# A nanobody against a BadM/Rrf2 family transcriptional regulator

A helical glutamate stands out on this BadM/Rrf2 family transcriptional regulator from Alphaproteobacteria, offering a partner its charge, its aliphatic stem and its backbone. Other acidic residues and some hydrophobic surface share the site.

Target sequence: MKRNSRLSLALHTLSHMAGDPSKTRTSADIANHAGTNPVVVRRVLGKLREAGMLTSEKGHAGGWKLARAPETITLADVYLALDESLIATETDNPVSSCSVENALHHRVTGVMRDIEQSLIERLGETTLSDVRGH

Starting nanobody (VHH): QVQLQESGGGLVQAGGSLRLSCAASGSLDNILRMGWYRQAPGKQRELVAAILGAGLKIYANSVKGRFTISRDNAANTVYLQMNSLKPEDTAVYYCNVRLKKDPYSGEDYWGQGTQVTVSS

Folding the sequences together gives this model.
């Protein structure tokens, strides 16, 4: 798993929001706390907003907050909303006329898809209420 | 106390469509997921499709693009639209609801199953 991934930023930010759900946080404050920049924060949190987990307001008093109760948001919801697979499962057209190479590619791809399914199931066991920050 | 009632299974020709529904009743607080699993003879039960707590959807790779899951939250009913059915989709389909039980864990509830048979 990549260090400082978009998933890591999202989960860290959401866990803090779950600890104080009524508090609005600006992109700048979130970026400062997470050691990143506001553009990255807006990109990541924008995906969570599109999925219905966050709301945002523009302007002077604007910022981000949870759109749903923390107990209704699983870590699998967050993972899927970011649409960035941790497991390489993309398949090209056959890349070779070699039947052995194509059969091996098919088997490895199948294993990676099984692993991603297991990851999603495991993440689905945990809600933001379980991991809320203080 | 959760009760699940499935309907919509049956016999269909390859390339055809079926729609499954599952009505959930009882104490349905803190749903982690609702969805469908299936089990063919001699095989383990496998996930087909599910809707997670915040509404995000997952699909088994073998059904992506052919099956669509949806939920009516007011009625606590989940639907599975199955299009372009293949003989390999033949299985008993089980409705599943997983409810939060303890931190980091949940408890599964299952329907009685409905047979889907796809003839070639």
């Amino acid at each position: 798993m990549k260090r400082n991934s978009r998933l890591s930023l999202a989960l860290h930010t959401l866990s803090h929001m779950a600890g104080d759900p009524s508090k609005t946080r600006t992109s700048a404050d979130i970026a400062n706390h997470a050691g990143t920049n506001p553009v990255v924060v807006r990109r990541v949190l924008g995906k969570l907003r599109e999925a219905g987990m966050l709301t945002s307001e523009k302007g002077h008093a604007g910022g981000w907050k949870l759109a749903r109760a923390p107990e209704t948001i699983t870590l699998a919801d967050v993972y899927l909303a970011l649409d960035e697979s941790l497991i390489a499962t993309e398949t090209d057209n056959p890349v070779s006329s070699c039947s052995v190479e194509n059969a091996l590619h098919h088997r490895v791809t199948g294993v990676m898809r099984d692993i991603e399914q297991s990851l999603i199931e495991r993440l689905g066991e945990t809600t933001l209420s379980d991991v809320r920050g203080h | 106390q959760v009760q699940l009632q499935e309907s919509g299974g049956g016999l269909v020709q390859a390339g055809g469509s079926l729609r499954l529904s599952c009505a959930a009743s009882g104490s349905l607080d803190n749903i982690l997921r609702m969805g469908w699993y299936r089990q063919a003879p001699g095989k383990q039960r496998e996930l087909v499709a599910a809707i997670l707590g915040a509404g995000l959807k997952i699909y088994a790779n073998s059904v992506k693009g052919r099956f669509t899951i949806s939920r009516d939250n007011a009625a606590n009913t989940v639907y599975l639209q199955m299009n372009s059915l293949k003989p390999e989709d033949t299985a008993v389909y089980y409705c599943n609801v997983r409810l939060k039980k303890d931190p980091y864990s949940g408890e599964d509830y299952w329907g009685q199953g409905t047979q889907v048979t796809v003839s070639s």

Numbering runs sequentially along each chain, following no antibody scheme. The glutamate, target E125, initially pairs with binder R33 in CDR1 and R98 in CDR3, while CDR2 lies against target A76, D77 and L80. Every structure and outcome here comes from computational prediction, not from an assay. Each design is built from the incumbent, the best design so far, and compared with it.

## 1. L52I

With L52I in CDR2, predicted binding is far weaker. Binder L52 rests against target A76 and D77, whereas the variant cannot be placed reliably on the target. The side chains are equal in size, so isoleucine's branch next to the backbone may be the difficulty. The starting design remains the incumbent.

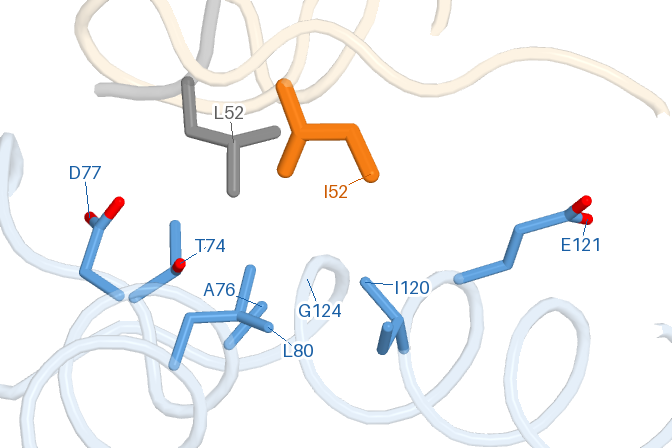
L52I is shown near target A76, D77 and L80, with the old side chain gray, the new one orange and target residues blue. In every panel, a dashed line is a polar contact in that particular model; a bond that most other predictions lack is treated as absent in the text.

## 2. G53S, L56I, R98Y and P103S

Together, G53S, L56I, R98Y and P103S score far below the incumbent. No dependable bound arrangement emerges. Tyrosine cannot reproduce the salt bridge from binder R98 to target E125, and isoleucine may fit target D77 and L80 less well than L56 does, but no single substitution can be blamed.

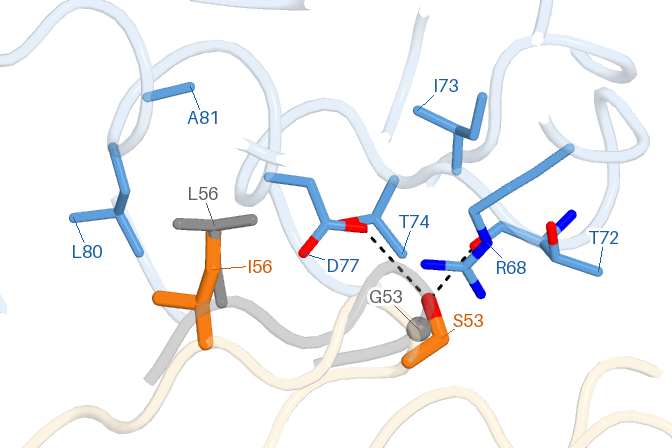
L56I and G53S appear with target R68, T72, D77 and L80.

## 3. R33Y, G53N, A54G and S105D

The design carrying R33Y, G53N, A54G and S105D ranks far lower. Its position on the target is uncertain. It gives up the charge that pairs binder R33 with target E125, and the A54 methyl that nestles among target M53, R68, I73 and D77. It also adds an acid near E125. Any of these could contribute.

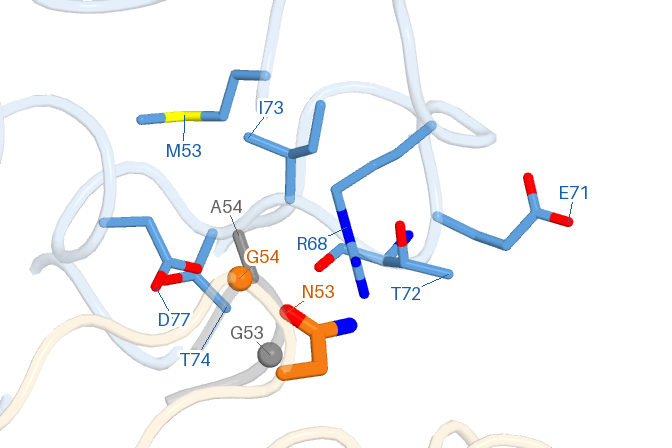
A54G and G53N are laid onto the earlier pose, beside target M53, R68, I73 and D77.

## 4. G53S, I58L, R98K and P103H

Combining G53S, I58L, R98K and P103H is predicted to be beneficial, and all four carry forward. Binder S53 keeps glycine's backbone hydrogen bond to target R68, and also touches T72 and bonds to its backbone. Where proline only grazes target D130, H103 lies against it and bonds to its backbone. Binder K98 preserves the bridge to E125, while L58 holds target I120 but leaves L80. Elsewhere, binder R33 gains a bridge to target E121. The added hydrogen bonds plausibly help, though their effect is not isolated.

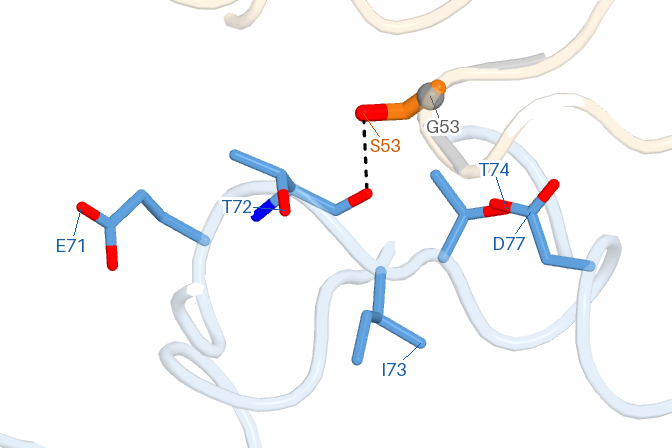
G53S is shown with target T72, I73, T74 and D77.

## 5. L56M

L56M comes out ahead in the prediction and joins the incumbent. Like leucine, this CDR2 methionine contacts target D77, L80 and A81, but it also reaches target M53, and its backbone bonds to D77. A longer, flexible nonpolar chain seems to suit this patch, even though binder R33 loses its bridge to E121.

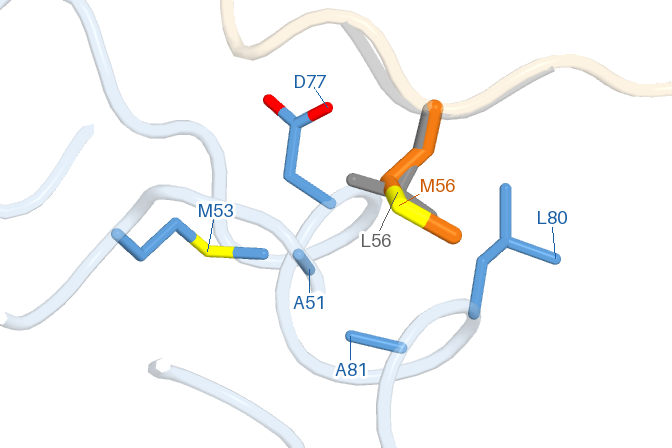
L56M appears among target M53, D77, L80 and A81.

## 6. M56H

M56H is predicted to be strongly deleterious. Of methionine's target partners, histidine retains only L80, and neighbouring CDR2 residues lose packing too, although binder S53 gains a hydrogen bond to D77. A rigid, polar ring probably cannot follow the surface as methionine does.

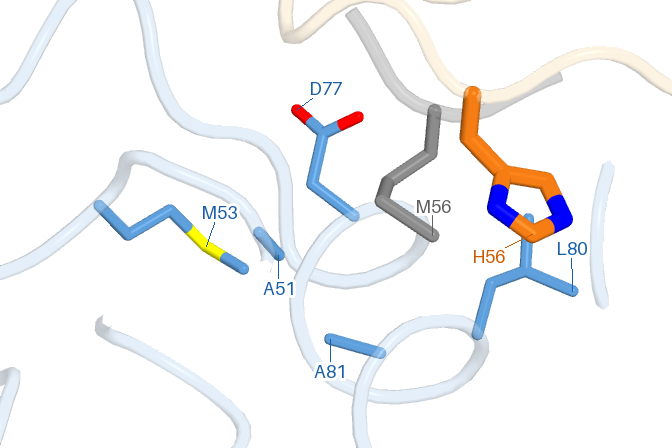
M56H is drawn beside target M53, D77, L80 and A81.

## 7. L52H

L52H ranks about level with the incumbent, so leucine stays. Binder L52 touches target A76, D77 and L80, while histidine touches just A76. A new backbone hydrogen bond from binder G55 to D77 may offset the lost packing.

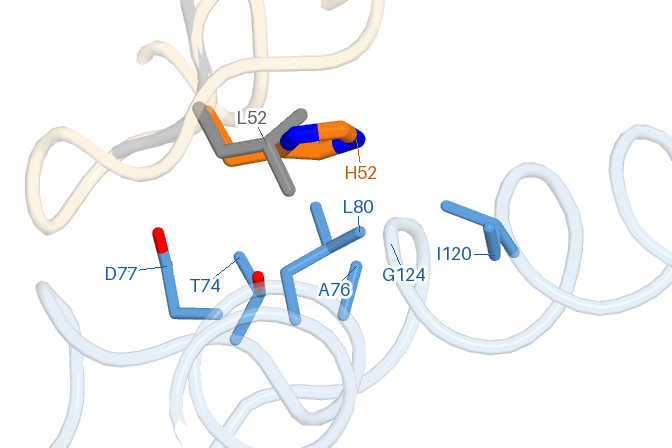
L52H is shown with target A76, D77 and L80.

## 8. L32I, S53D, K57S and S105T

Predicted binding is much weaker with L32I, S53D, K57S and S105T. The variant has no trustworthy placement. In the incumbent, binder L32 leans on target E125 and S53 fits against T72, while K57 and S105 scarcely meet the target. An aspartate at 53 could be repelled by target D77, but the accompanying substitutions leave the cause open.

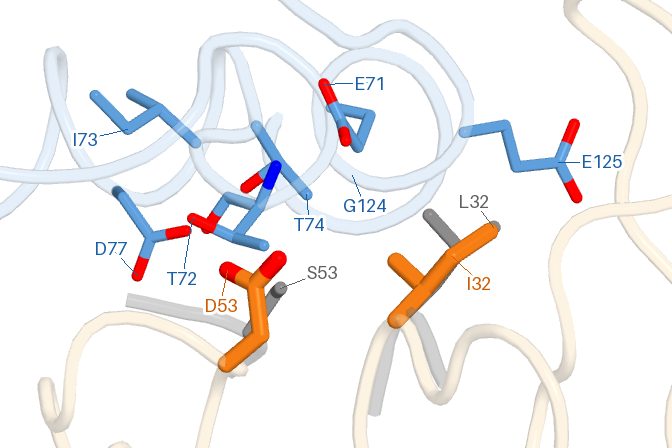
S53D and L32I are laid onto the earlier pose, near target T72, D77 and E125.

## 9. K100H

K100H, in CDR3, scores below the incumbent. Lysine forms a salt bridge with target D130, lies along T127 and bonds to the E125 backbone. Histidine makes only a hydrogen bond to D130. Shorter and mostly uncharged, it appears unable to span these partners.

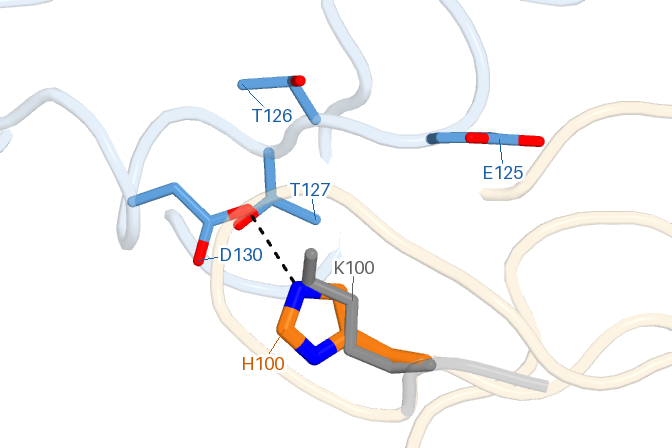
K100H appears with target E125, T127 and D130.

## 10. M56A

M56A comes out behind in the prediction. Alanine keeps the backbone bond to target D77 and still touches D77 and L80, but falls short of target M53 and A81. This supports the inference that methionine's reach matters.

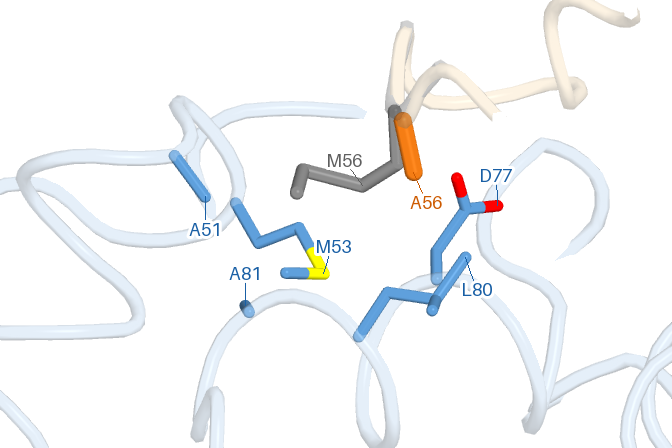
M56A is shown facing target M53, D77, L80 and A81.

## 11. Y104H

Y104H is predicted to be neutral and is not retained. The CDR3 tyrosine rests on target T126 and D130 and bonds to the D130 backbone. Histidine stays against D130 and forms hydrogen bonds with both residues, apparently an even trade of packing for polar contact.

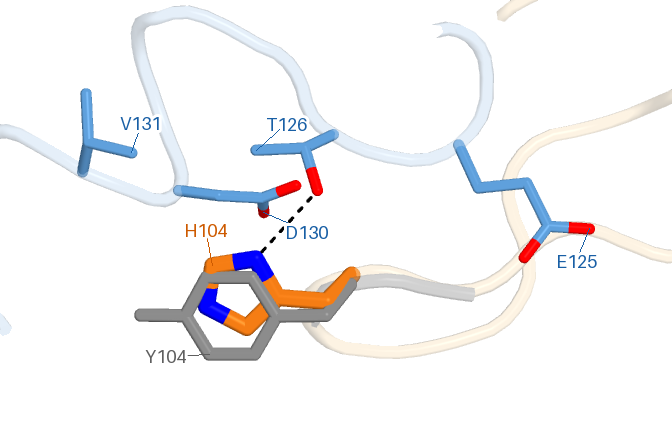
Y104H is drawn with target E125, T126 and D130.

## 12. A54K

A54K ranks far below the incumbent. Binder A54 sits closely among target M53, R68, I73 and D77, with backbone bonds to T72 and D77. The variant docks differently, its lysine meeting target E125 and D130 instead. The original niche probably has no room for so long a side chain, and a new salt bridge to D130 does not compensate.

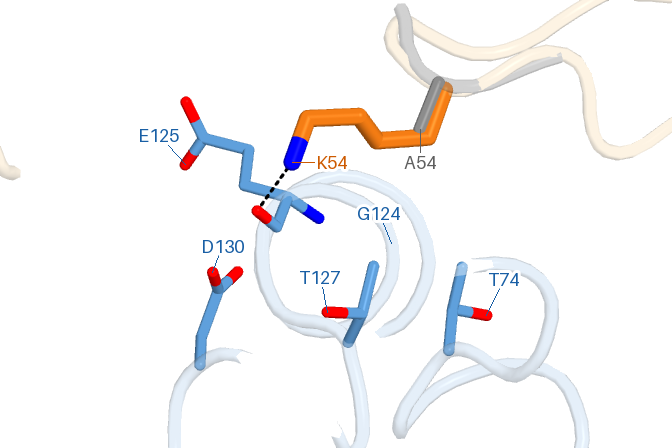
A54K is shown near target E125 and D130, with the old binder laid onto the new pose.

## 13. L52F

Predicted binding is stronger with L52F, which enters the incumbent. Phenylalanine keeps target A76 and L80, gives up D77 and extends to I120 and G124. Binder R33 regains target E121, and the backbones of binder G55 and G106 bond to D77 and E125, respectively. The broad ring likely helps by spanning nonpolar surface on both helical segments.

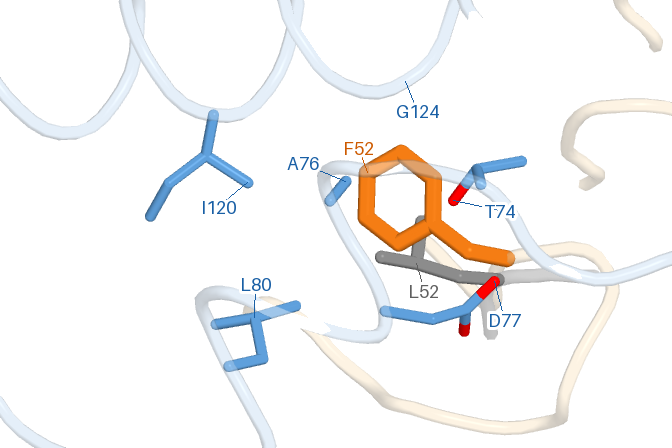
L52F appears among target A76, L80, I120 and G124.

## 14. F52L, S53P, A54G and Y104A

F52L, S53P, A54G and Y104A together fall far behind in the prediction. No reliable complex results. The set undoes the phenylalanine gain, removes the serine hydroxyl beside target T72 and the methyl beside I73, and strips the ring from T126 and D130. Proline may also distort CDR2, but these effects cannot be separated.

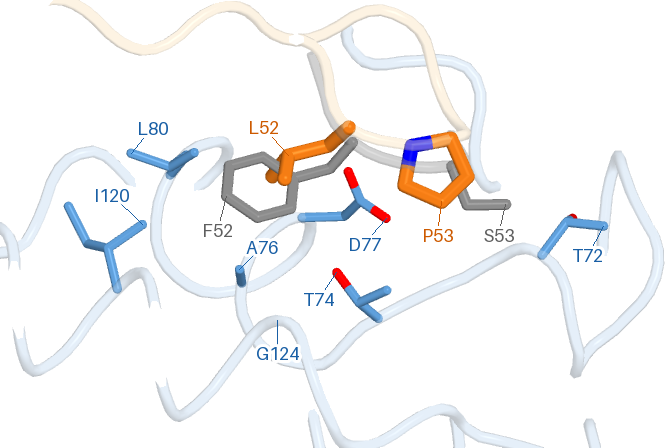
F52L and S53P are shown with target T72, A76, L80 and I120.

## 15. R33F

R33F scores about the same as the incumbent, which keeps arginine. This CDR1 position exchanges a salt bridge with target E121 for packing against G124, suggesting that its charge is replaceable.

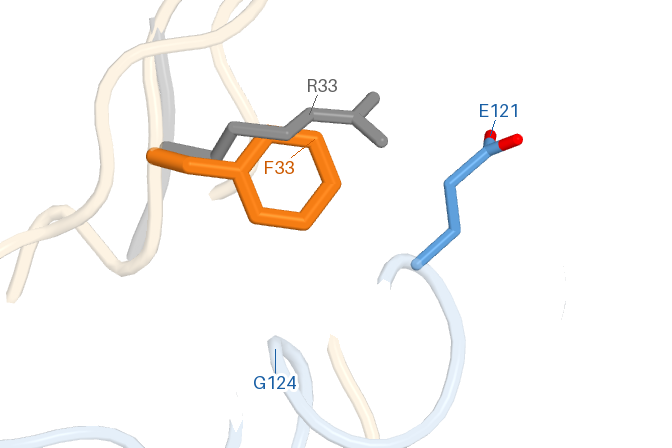
R33F is drawn beside target E121 and G124.

## 16. K98R

K98R leaves predicted binding essentially unchanged, and lysine stays. Either side chain lies against target E125 and forms a salt bridge with it, so the shared positive charge seems to matter more than shape.

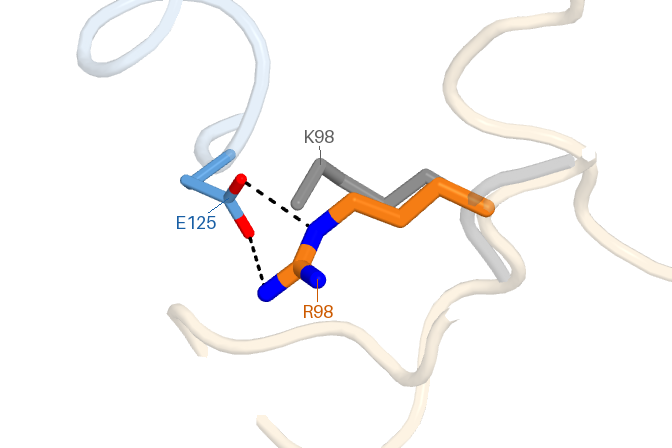
K98R is shown with target E125.

## The resulting design and what the target favors

The best design overall is design 13, which ranks far higher than the start and has a confidently predicted interface. It carries L52F, G53S, L56M, I58L, R98K and P103H.

Final sequence: QVQLQESGGGLVQAGGSLRLSCAASGSLDNILRMGWYRQAPGKQRELVAAIFSAGMKLYANSVKGRFTISRDNAANTVYLQMNSLKPEDTAVYYCNVKLKKDHYSGEDYWGQGTQVTVSS

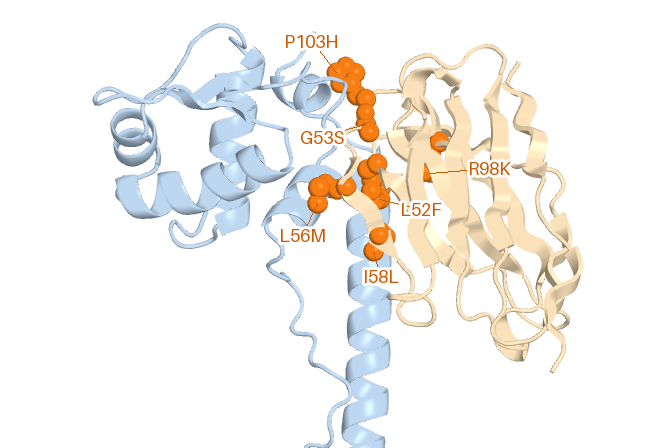
The whole final complex shows the target in pale blue and the binder in pale orange, with side chains that differ from the start as orange spheres.

The predictions favor a closely fitted CDR2. Phenylalanine at binder position 52 spans target A76, L80, I120 and G124, and flexible, nonpolar methionine at 56 covers L80 and A81. Between them, small residues, serine at 53 and alanine at 54, accompany backbone hydrogen bonds to target R68, T72 and D77.

In CDR3, the favored designs meet target E125 and D130 with positive charge: lysine at 100, and lysine or arginine at 98. Binder position 104 accepts tyrosine or histidine, and position 33 in CDR1 accepts arginine or phenylalanine.

The predictions disfavor isoleucine at 52, lysine at 54, histidine or alanine at 56, and histidine at 100. Aspartate, asparagine or proline at 53, glycine at 54 and tyrosine at 98 also warrant caution, although the evidence against them comes only from combined substitutions.